Mutational analysis of a minibinder against a Thermincola UspA domain protein

The target was a UspA domain protein from Thermincola.

Target sequence: MFKKILVPVDGSGCSFKALQKAAAIAEKFAGELTVMHVTVIPPVLISGFGTEMVVPHPVIANLEKEANEILRKARELLGSLPCNTVVKSGHPAGEILKEAQNSYDLIVIGSRGMGEIKGFLLGSVSDRVAHHAKCPVMIVH

Starting binder sequence: RLLFKEDEDGDEIEDVNEEEYEEVRDEYDEMEDILEEFEDEGDEITFYIYVKDDDDDEDYRYVFEFN

Here is the predicted structure of the unmutated complex.
């Protein structure tokens, strides 16, 4: 029974292709679709003193703008199909697996992410999700 | 079609519990029609079905390919 579907998107074509397949599944099973984006803070832009880490406001604002644009494109692809959205900050595979513990029946994820070269079977995020999730995982290539 | 069964480290294994496989097959059958439609449209899909073995408390995955 595929009633609660998680779809991570990172702006790559592969992630949007995965979203389109997840939408078809959600329609077939009358399922609930959740689109998820994980914001990654580049380590070189993190400013920390001692044990504290401070992320500059312009960096946070730009990451929020990028996330909103990715989700806007996701919304355009889905048309009138309703979906929930989740935005997290952190390591993509870790945050995806953490969210998946919220009673999802299926994760649909692209085989490659942003910056990964066509010709690789699985990117690092999709590989880790497929091998650590405790629910079915569909890899879209 | 089933490619292989993996242990929690991602290593292929050949030991298949018949009752376990029947449960996996039921879940696969629910998805089979739409995955075949994706395949007919030219899409390549790998489908992982998670199973926990209560006897050894280890996670296993059955891997299916549509292309």
């Amino acid at each position: 029974m595929f009633k609660k579907i998680l779809v991570p998107v990172d702006g790559s074509g592969c992630s949007f292709k995965a979203l389109q397949k997840a939408a078809a599944i959600a329609e077939k099973f009358a399922g609930e679709l959740t689109v998820m984006h994980v914001t990654v803070i580049p380590p070189v832009l993190i400013s920390g003193f001692g044990t504290e880490m401070v992320v500059p406001h312009p960096v946070i604002a730009n990451l929020e703008k990028e996330a909103n644009e990715i989700l806007r494109k996701a919304r355009e692809l889905l048309g009138s199909l309703p979906c929930n959205t989740v935005v997290k900050s952190g390591h993509p595979a870790g945050e995806i697996l953490k969210e998946a513990q919220n009673s999802y029946d299926l994760i649909v994820i692209g085989s490659r992410g942003m910056g990964e070269i066509k010709g690789f079977l699985l990117g690092s995020v999709s590989d880790r999700v497929a091998h650590h999730a405790k629910c079915p995982v569909m890899i879209v290539h | 079609r089933l490619l292989f069964k993996e242990d929690e480290d991602g290593d292929e294994i050949e030991d298949v519990n018949e009752e376990e496989y029947e449960e996996v097959r039921d879940e696969y059958d629910e998805m089979e029609d739409i995955l075949e439609e994706f395949e007919d449209e030219g899409d390549e899909i790998t489908f992982y079905i998670y199973v926990k073995d209560d006897d050894d408390d280890e996670d296993y995955r059955y891997v299916f390919e549509f292309n």

All structures and changes in binding described here came from computation, not from measurement.

The first mutant combined F38W and T46L and ranked lower than the starting binder. In the binder's helix, Trp38 kept the contacts of Phe38 with target Lys21 and Ile25 but exchanged Ala24 for Met138. In its third strand, Leu46 retained backbone pairing with target Ile139 but, lacking a hydroxyl, lost the hydrogen bond to target His141. Either change could have been responsible, and the starting design remained the current lead.

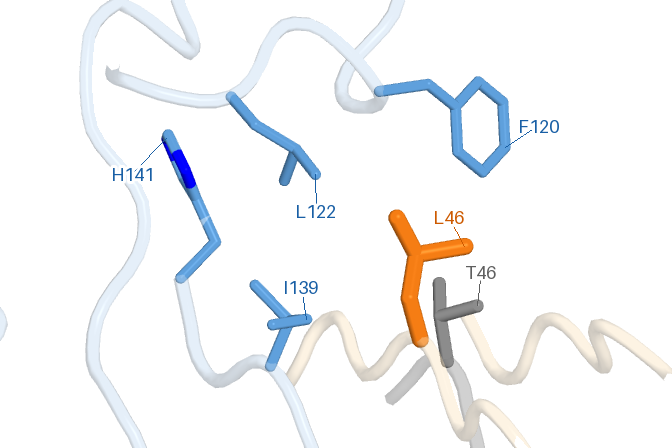
T46L near target Ile139 and His141, with the old side chain in gray, the new one in orange and target residues in blue. Here and below, any dashes link polar atoms that lie close in one sampled model; a bond that most other predictions lack is treated as absent in the text.

F38D alone produced a predicted loss and was discarded. Binder Phe38 had rested against Lys21, Ala24 and Ile25 on a target helix. Aspartate replaced this packing with a salt bridge to Lys21, while binder Glu41 lost its own bridge to that lysine. Nonpolar coverage of the helix was apparently worth more than a relocated charge pair.

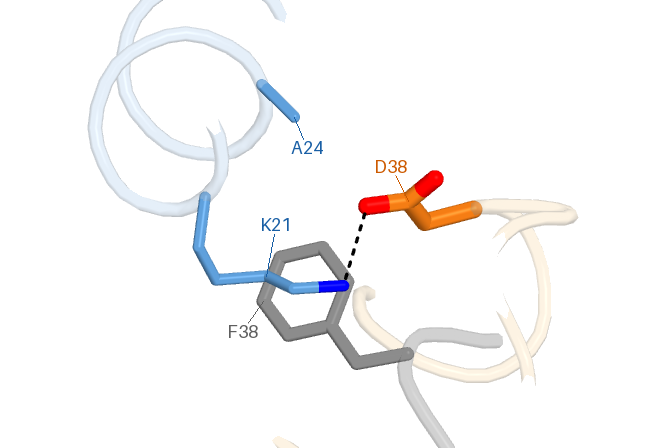
F38D beside target Lys21 and Ala24, with the old binder laid onto the new pose.

Together, E6I and E44D came out ahead in the prediction, and this mutant became the current lead. Binder Glu6 had hydrogen-bonded to target His131, which Ile6 only grazed. In a binder loop, Asp44 preserved the charge of Glu44, along with its backbone hydrogen bond and packing with target His141. These contacts did not explain the gain.

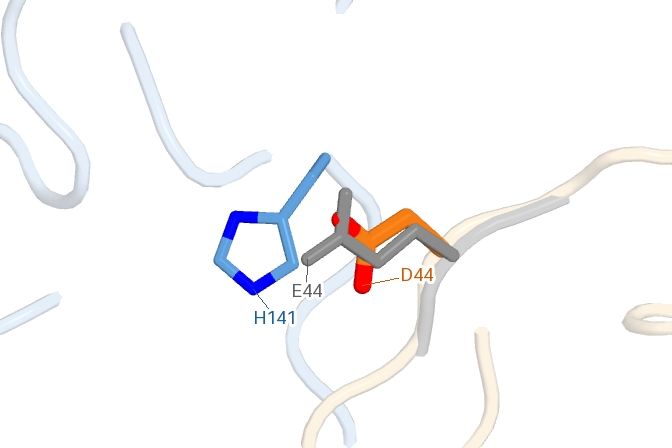
E44D next to target His141.

The M31Y and I45L mutant ranked far lower than the current lead. Binder Met31 had nestled among target Phe2, Ile25 and Phe29, whereas Tyr31 reached only Met1 and Phe2, and nearby binder Ile34 lost target Ala24 and Ile25. Binder Leu45 still met target Met138 and Val140. The rigid ring may have fitted poorly where a flexible methionine had lain, although its effect was not isolated.

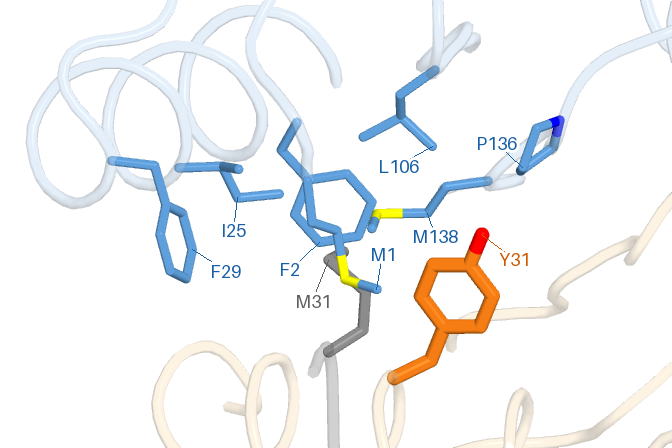
M31Y among target Met1, Phe2, Ile25 and Phe29.

I34V with D56T left predicted binding about the same, and the mutant was not adopted. In the binder's helix, the smaller Val34 kept target Lys28 and gave up Ala24 and Ile25, but picked up Phe29, perhaps in compensation. Binder loop position 56 had no lasting contact with the target as either aspartate or threonine.

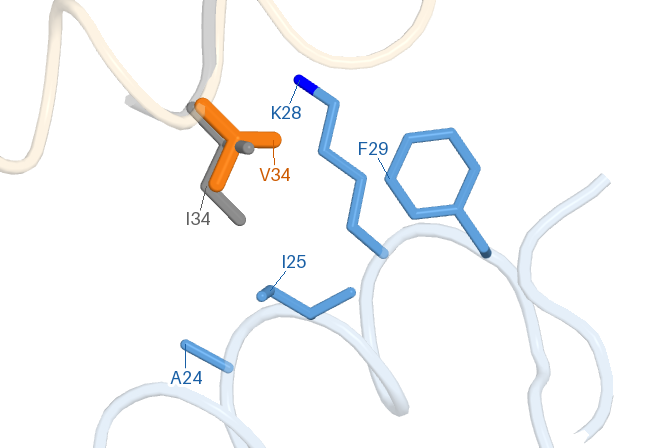
I34V facing target Ala24, Ile25, Lys28 and Phe29.

Pairing D43E with I45L was predicted to diminish binding. Binder Glu43 maintained the salt bridges of Asp43 to target Lys17 and Lys21. On the third strand, Ile45 had touched both target Met138 and Val140, but Leu45 here touched only Val140. Leucine had kept both in the earlier mutant, so the missing contact was at most a tentative explanation.

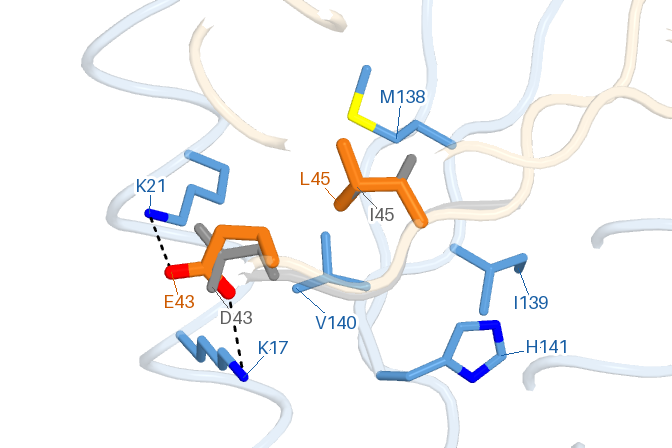
I45L and D43E with target Lys17, Lys21, Met138 and Val140.

E27I and D56T gave a predicted gain, and both were carried forward. In the binder's helix, Glu27 had lain against target Phe2 and Pro136, and Ile27 lay against Met1 and Phe2. A hydrocarbon side chain plausibly suited this nonpolar patch better than a carboxylate. Binder Thr56 again made no stable contact, though a contribution from it could not be excluded.

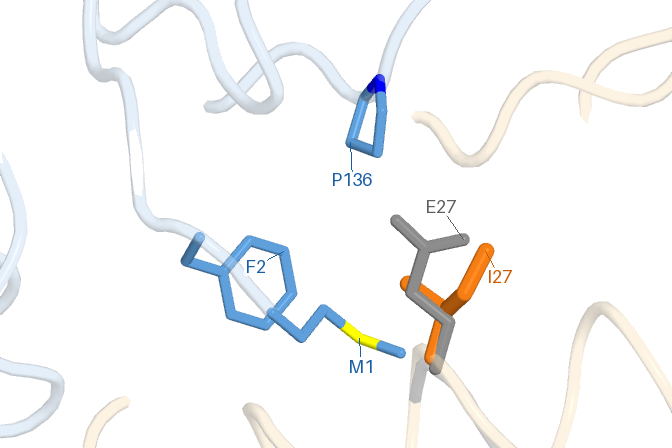
E27I beside target Met1, Phe2 and Pro136.

The single mutation E19D ranked higher and entered the current lead. Neither glutamate nor aspartate at this binder loop position engaged the target consistently. Elsewhere, binder Ile27 gained target Pro136, binder Met31 traded target Met138 for Phe29, and binder Arg61 lost a hydrogen bond to target Ala130. Any benefit was presumably indirect, and its cause was unclear.

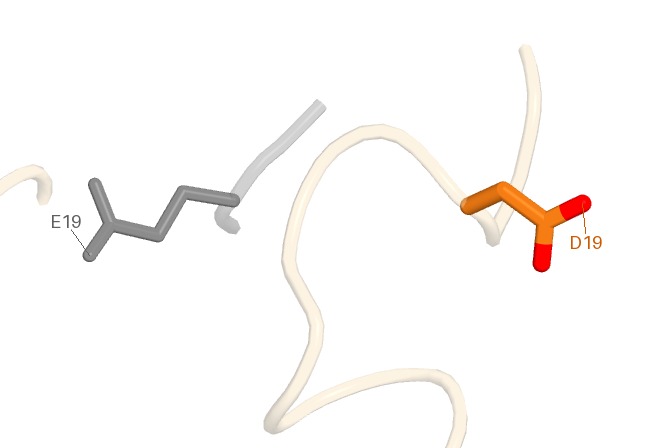
E19D, with the old binder laid onto the new pose and no target residue close enough to draw.

A mutant carrying I6N and Y50D came out far behind in the prediction. Binder Ile6, which by then packed against target His131, gave way to an asparagine with no steady partner. Binder Tyr50 had covered target Lys134 and Cys135, while Asp50 merely brushed Ala133 and formed no salt bridge with the lysine. Both mutations replaced packing surface with short polar groups, a likely source of the loss.

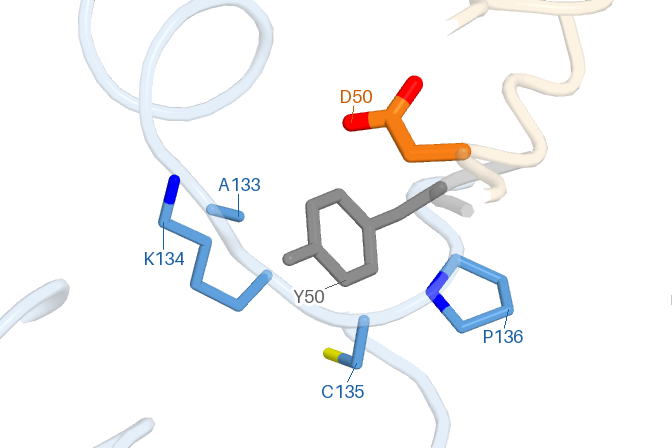
Y50D near target Ala133, Lys134 and Cys135.

E30M with M31I brought a large predicted loss. Binder Met30 added target Phe2 to the Met1 contact made by Glu30. Binder Ile31 kept Phe2 but exchanged target Ile25 and Phe29 for Met138, and binder Ile27 came away from target Phe2 and Pro136. The shorter, branched isoleucine may have lacked the reach to span the patch as Met31 had.

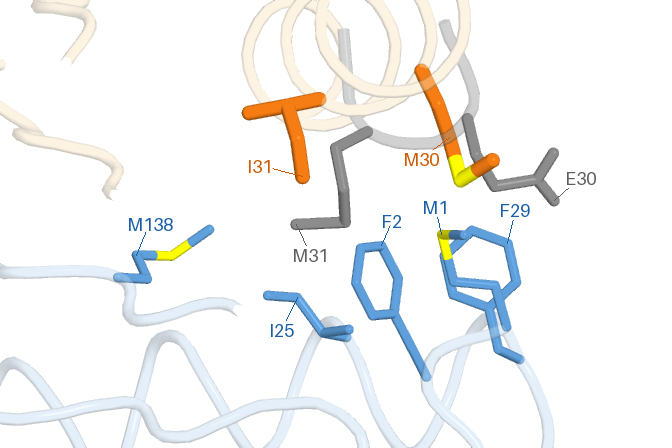
M31I and E30M with target Met1, Phe2, Ile25, Phe29 and Met138.

L35F and R61Q were predicted to diminish binding sharply. Binder Phe35 contacted target Met138, as leucine had. On the binder's fourth strand, Arg61 had hydrogen-bonded to the backbone of target His131, His132 and Ala133 while lying against both histidines; Gln61 bonded only to the backbone of Ala130. Arginine's length and positive, hydrogen-donating tip probably suited the carbonyls at the end of this target helix.

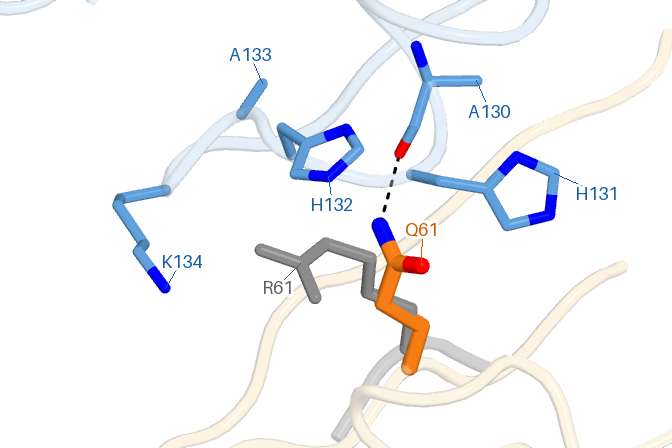
R61Q alongside target Ala130, His131, His132 and Ala133.

Combining M31I with Y50W gave a mutant that ranked lower. Binder Ile31 again lost target Ile25 and Phe29 and gained Met138, while binder Trp50 preserved the tyrosine's contacts with target Lys134 and Cys135. The repeated pattern suggested that hydrophobicity alone was insufficient at position 31, although M31I was never tested by itself.

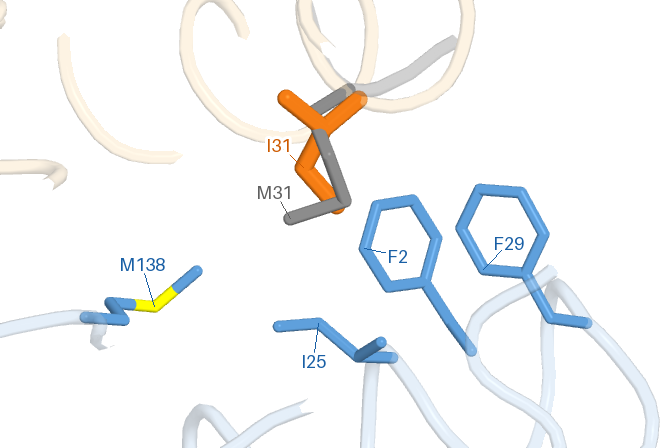
M31I among target Phe2, Ile25, Phe29 and Met138.

With Y60K and R61Y, the binder fell far behind the current lead in the prediction. Binder position 60 had no persistent target contact before or after. Tyr61 retained hydrogen bonds to the backbone of target His131 and Ala133 but lost all contact with His132. Removal of the arginine's charge may have mattered, as may an effect of Lys60 on the binder's own fold.

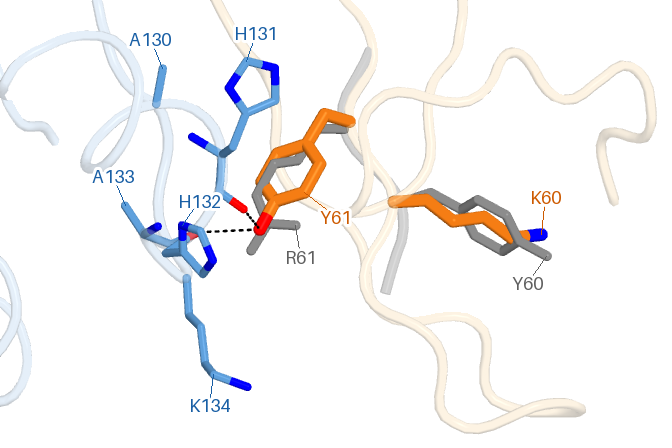
R61Y and Y60K with target His131, His132 and Ala133.

F47V plus Y50Q ranked far lower. In the binder's third strand, Phe47 had stretched across target Pro136, Val137 and Met138, whereas valine only skimmed the latter two. Binder Gln50 held on to target Lys134 but not Cys135. Removing both aromatic rings probably left the paired strands with too little side-chain packing.

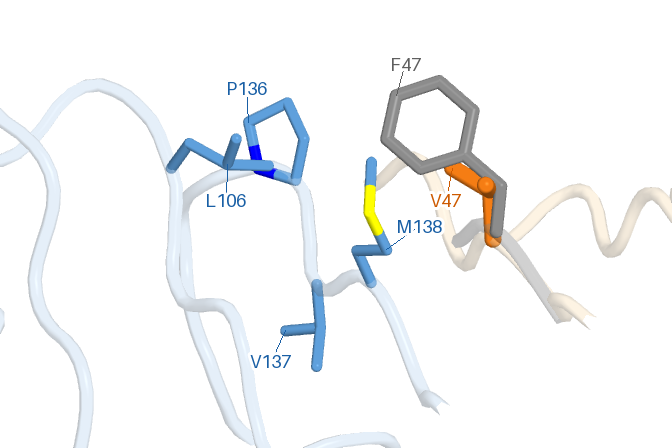
F47V opposite target Pro136, Val137 and Met138.

For I27F with M31Q, the predicted loss was large. Both new binder residues touched only target Phe2, so position 27 had surrendered Met1 and Pro136, and position 31 had surrendered Ile25 and Phe29. Glutamine resembles methionine in length, but its amide was probably ill suited to these nonpolar neighbors. The bulkier Phe27 offered no broader coverage in return.

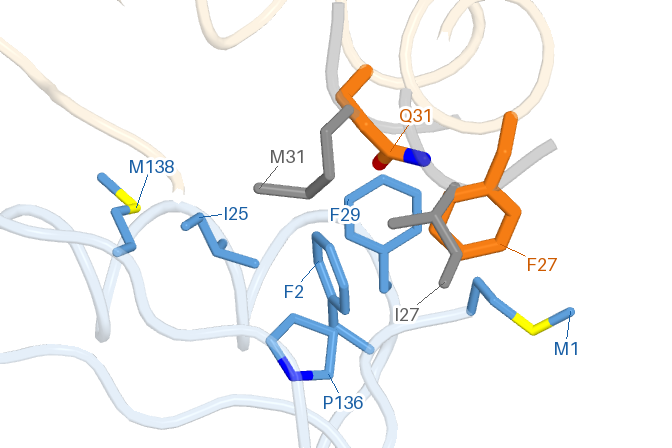
M31Q and I27F near target Met1, Phe2, Ile25, Phe29 and Pro136.

The D26E and Y48A mutant came out far behind in the prediction. Binder Asp26 had made only glancing contact with target Met1, which Glu26 did not sustain. Binder Ala48 kept the backbone hydrogen bond to target Val137 but lost the tyrosine's packing against Ala130, Val137 and Ile139. This suggested that strand pairing needed the support of a large side chain.

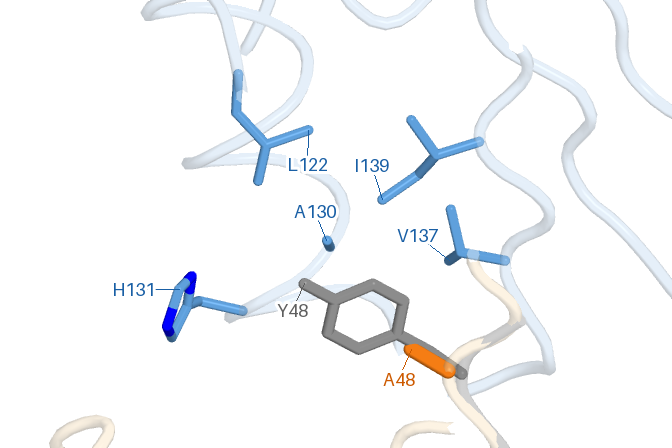
Y48A with target Ala130, Val137 and Ile139.

D44A together with F47D was predicted to diminish binding greatly. Binder Asp44 had paired with target His141, and binder Phe47 had covered target Pro136, Val137 and Met138. The mutant could not be placed reliably on the target, so its contacts were unknown. The cost of burying a charge against that nonpolar stretch was one possible cause.

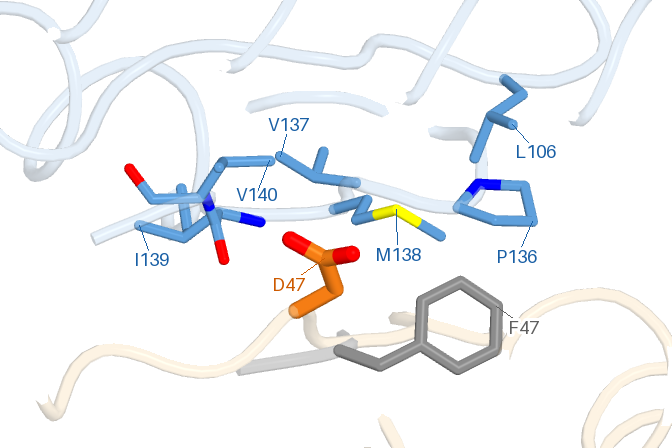
F47D near target Pro136, Val137 and Met138, with the mutant laid onto the earlier design's pose.

Introducing I34F and F47V resulted in a large predicted loss. Binder Phe34 kept target Ile25 but shifted from Ala24 and Lys28 to Phe2 and Phe29, while binder Ile27 lost target Phe2 and Pro136. Binder Val47 again scarcely reached target Val137 and Met138. Crowding along the helix and thinner packing along the strand may both have contributed.

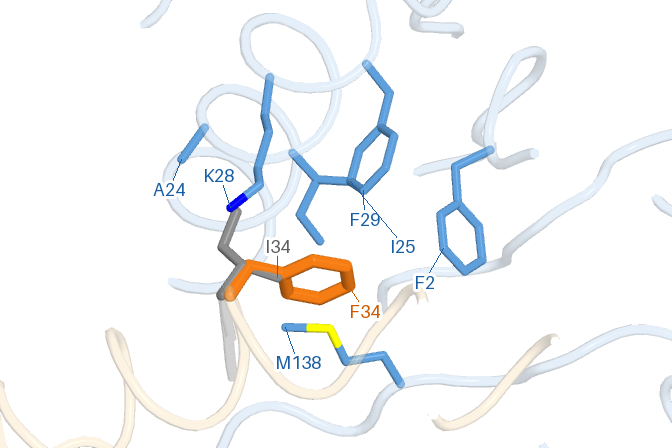
I34F among target Phe2, Ala24, Ile25, Lys28 and Phe29.

The best design overall carried E6I, E19D, E27I, E44D and D56T. It ranked far higher than the starting binder, and its interface was predicted with confidence.

Final binder sequence: RLLFKIDEDGDEIEDVNEDEYEEVRDIYDEMEDILEEFEDEGDDITFYIYVKDDDTDEDYRYVFEFN

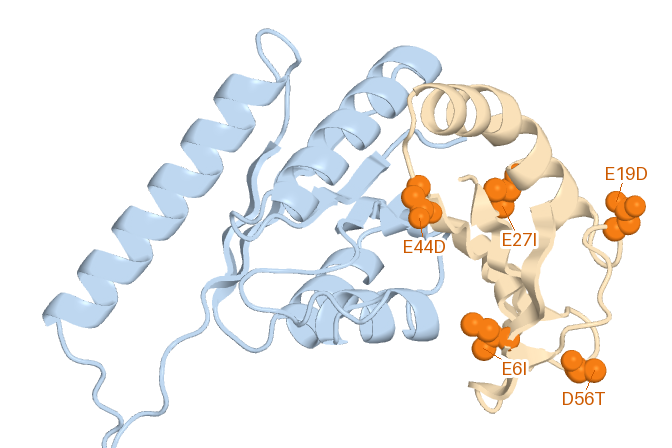
The final complex, with the target in pale blue, the binder in pale orange and side chains that differ from the start as orange spheres.

Overall, the predictions favored a binder that paired its backbone with target Val137, Ile139 and His141 and covered the adjoining nonpolar surface. Along the binder's strand, they favored Ile45, a hydrogen-bonding Thr46, and aromatic residues at 47, 48 and 50. Along its helix, they favored hydrophobic residues of matching shape: Ile27 by the target's N-terminus, flexible Met31 reaching target Phe2, Ile25 and Phe29, aliphatic residues at 34 and 35, and Phe38 against the target helix. At the edges, the best design kept binder Arg61 on the backbone of target His131 to Ala133, and acidic binder residues 41 and 43 near target Lys21, with 43 also reaching Lys17.

The predictions disfavored small or polar replacements for the interface aromatics, substitutions of binder Met31 or Arg61, and added bulk at binder positions 27, 34, 35 and 38. Most of these preferences were inferred from paired mutations; among the contact positions, only the advantage of phenylalanine over aspartate at 38 was tested alone.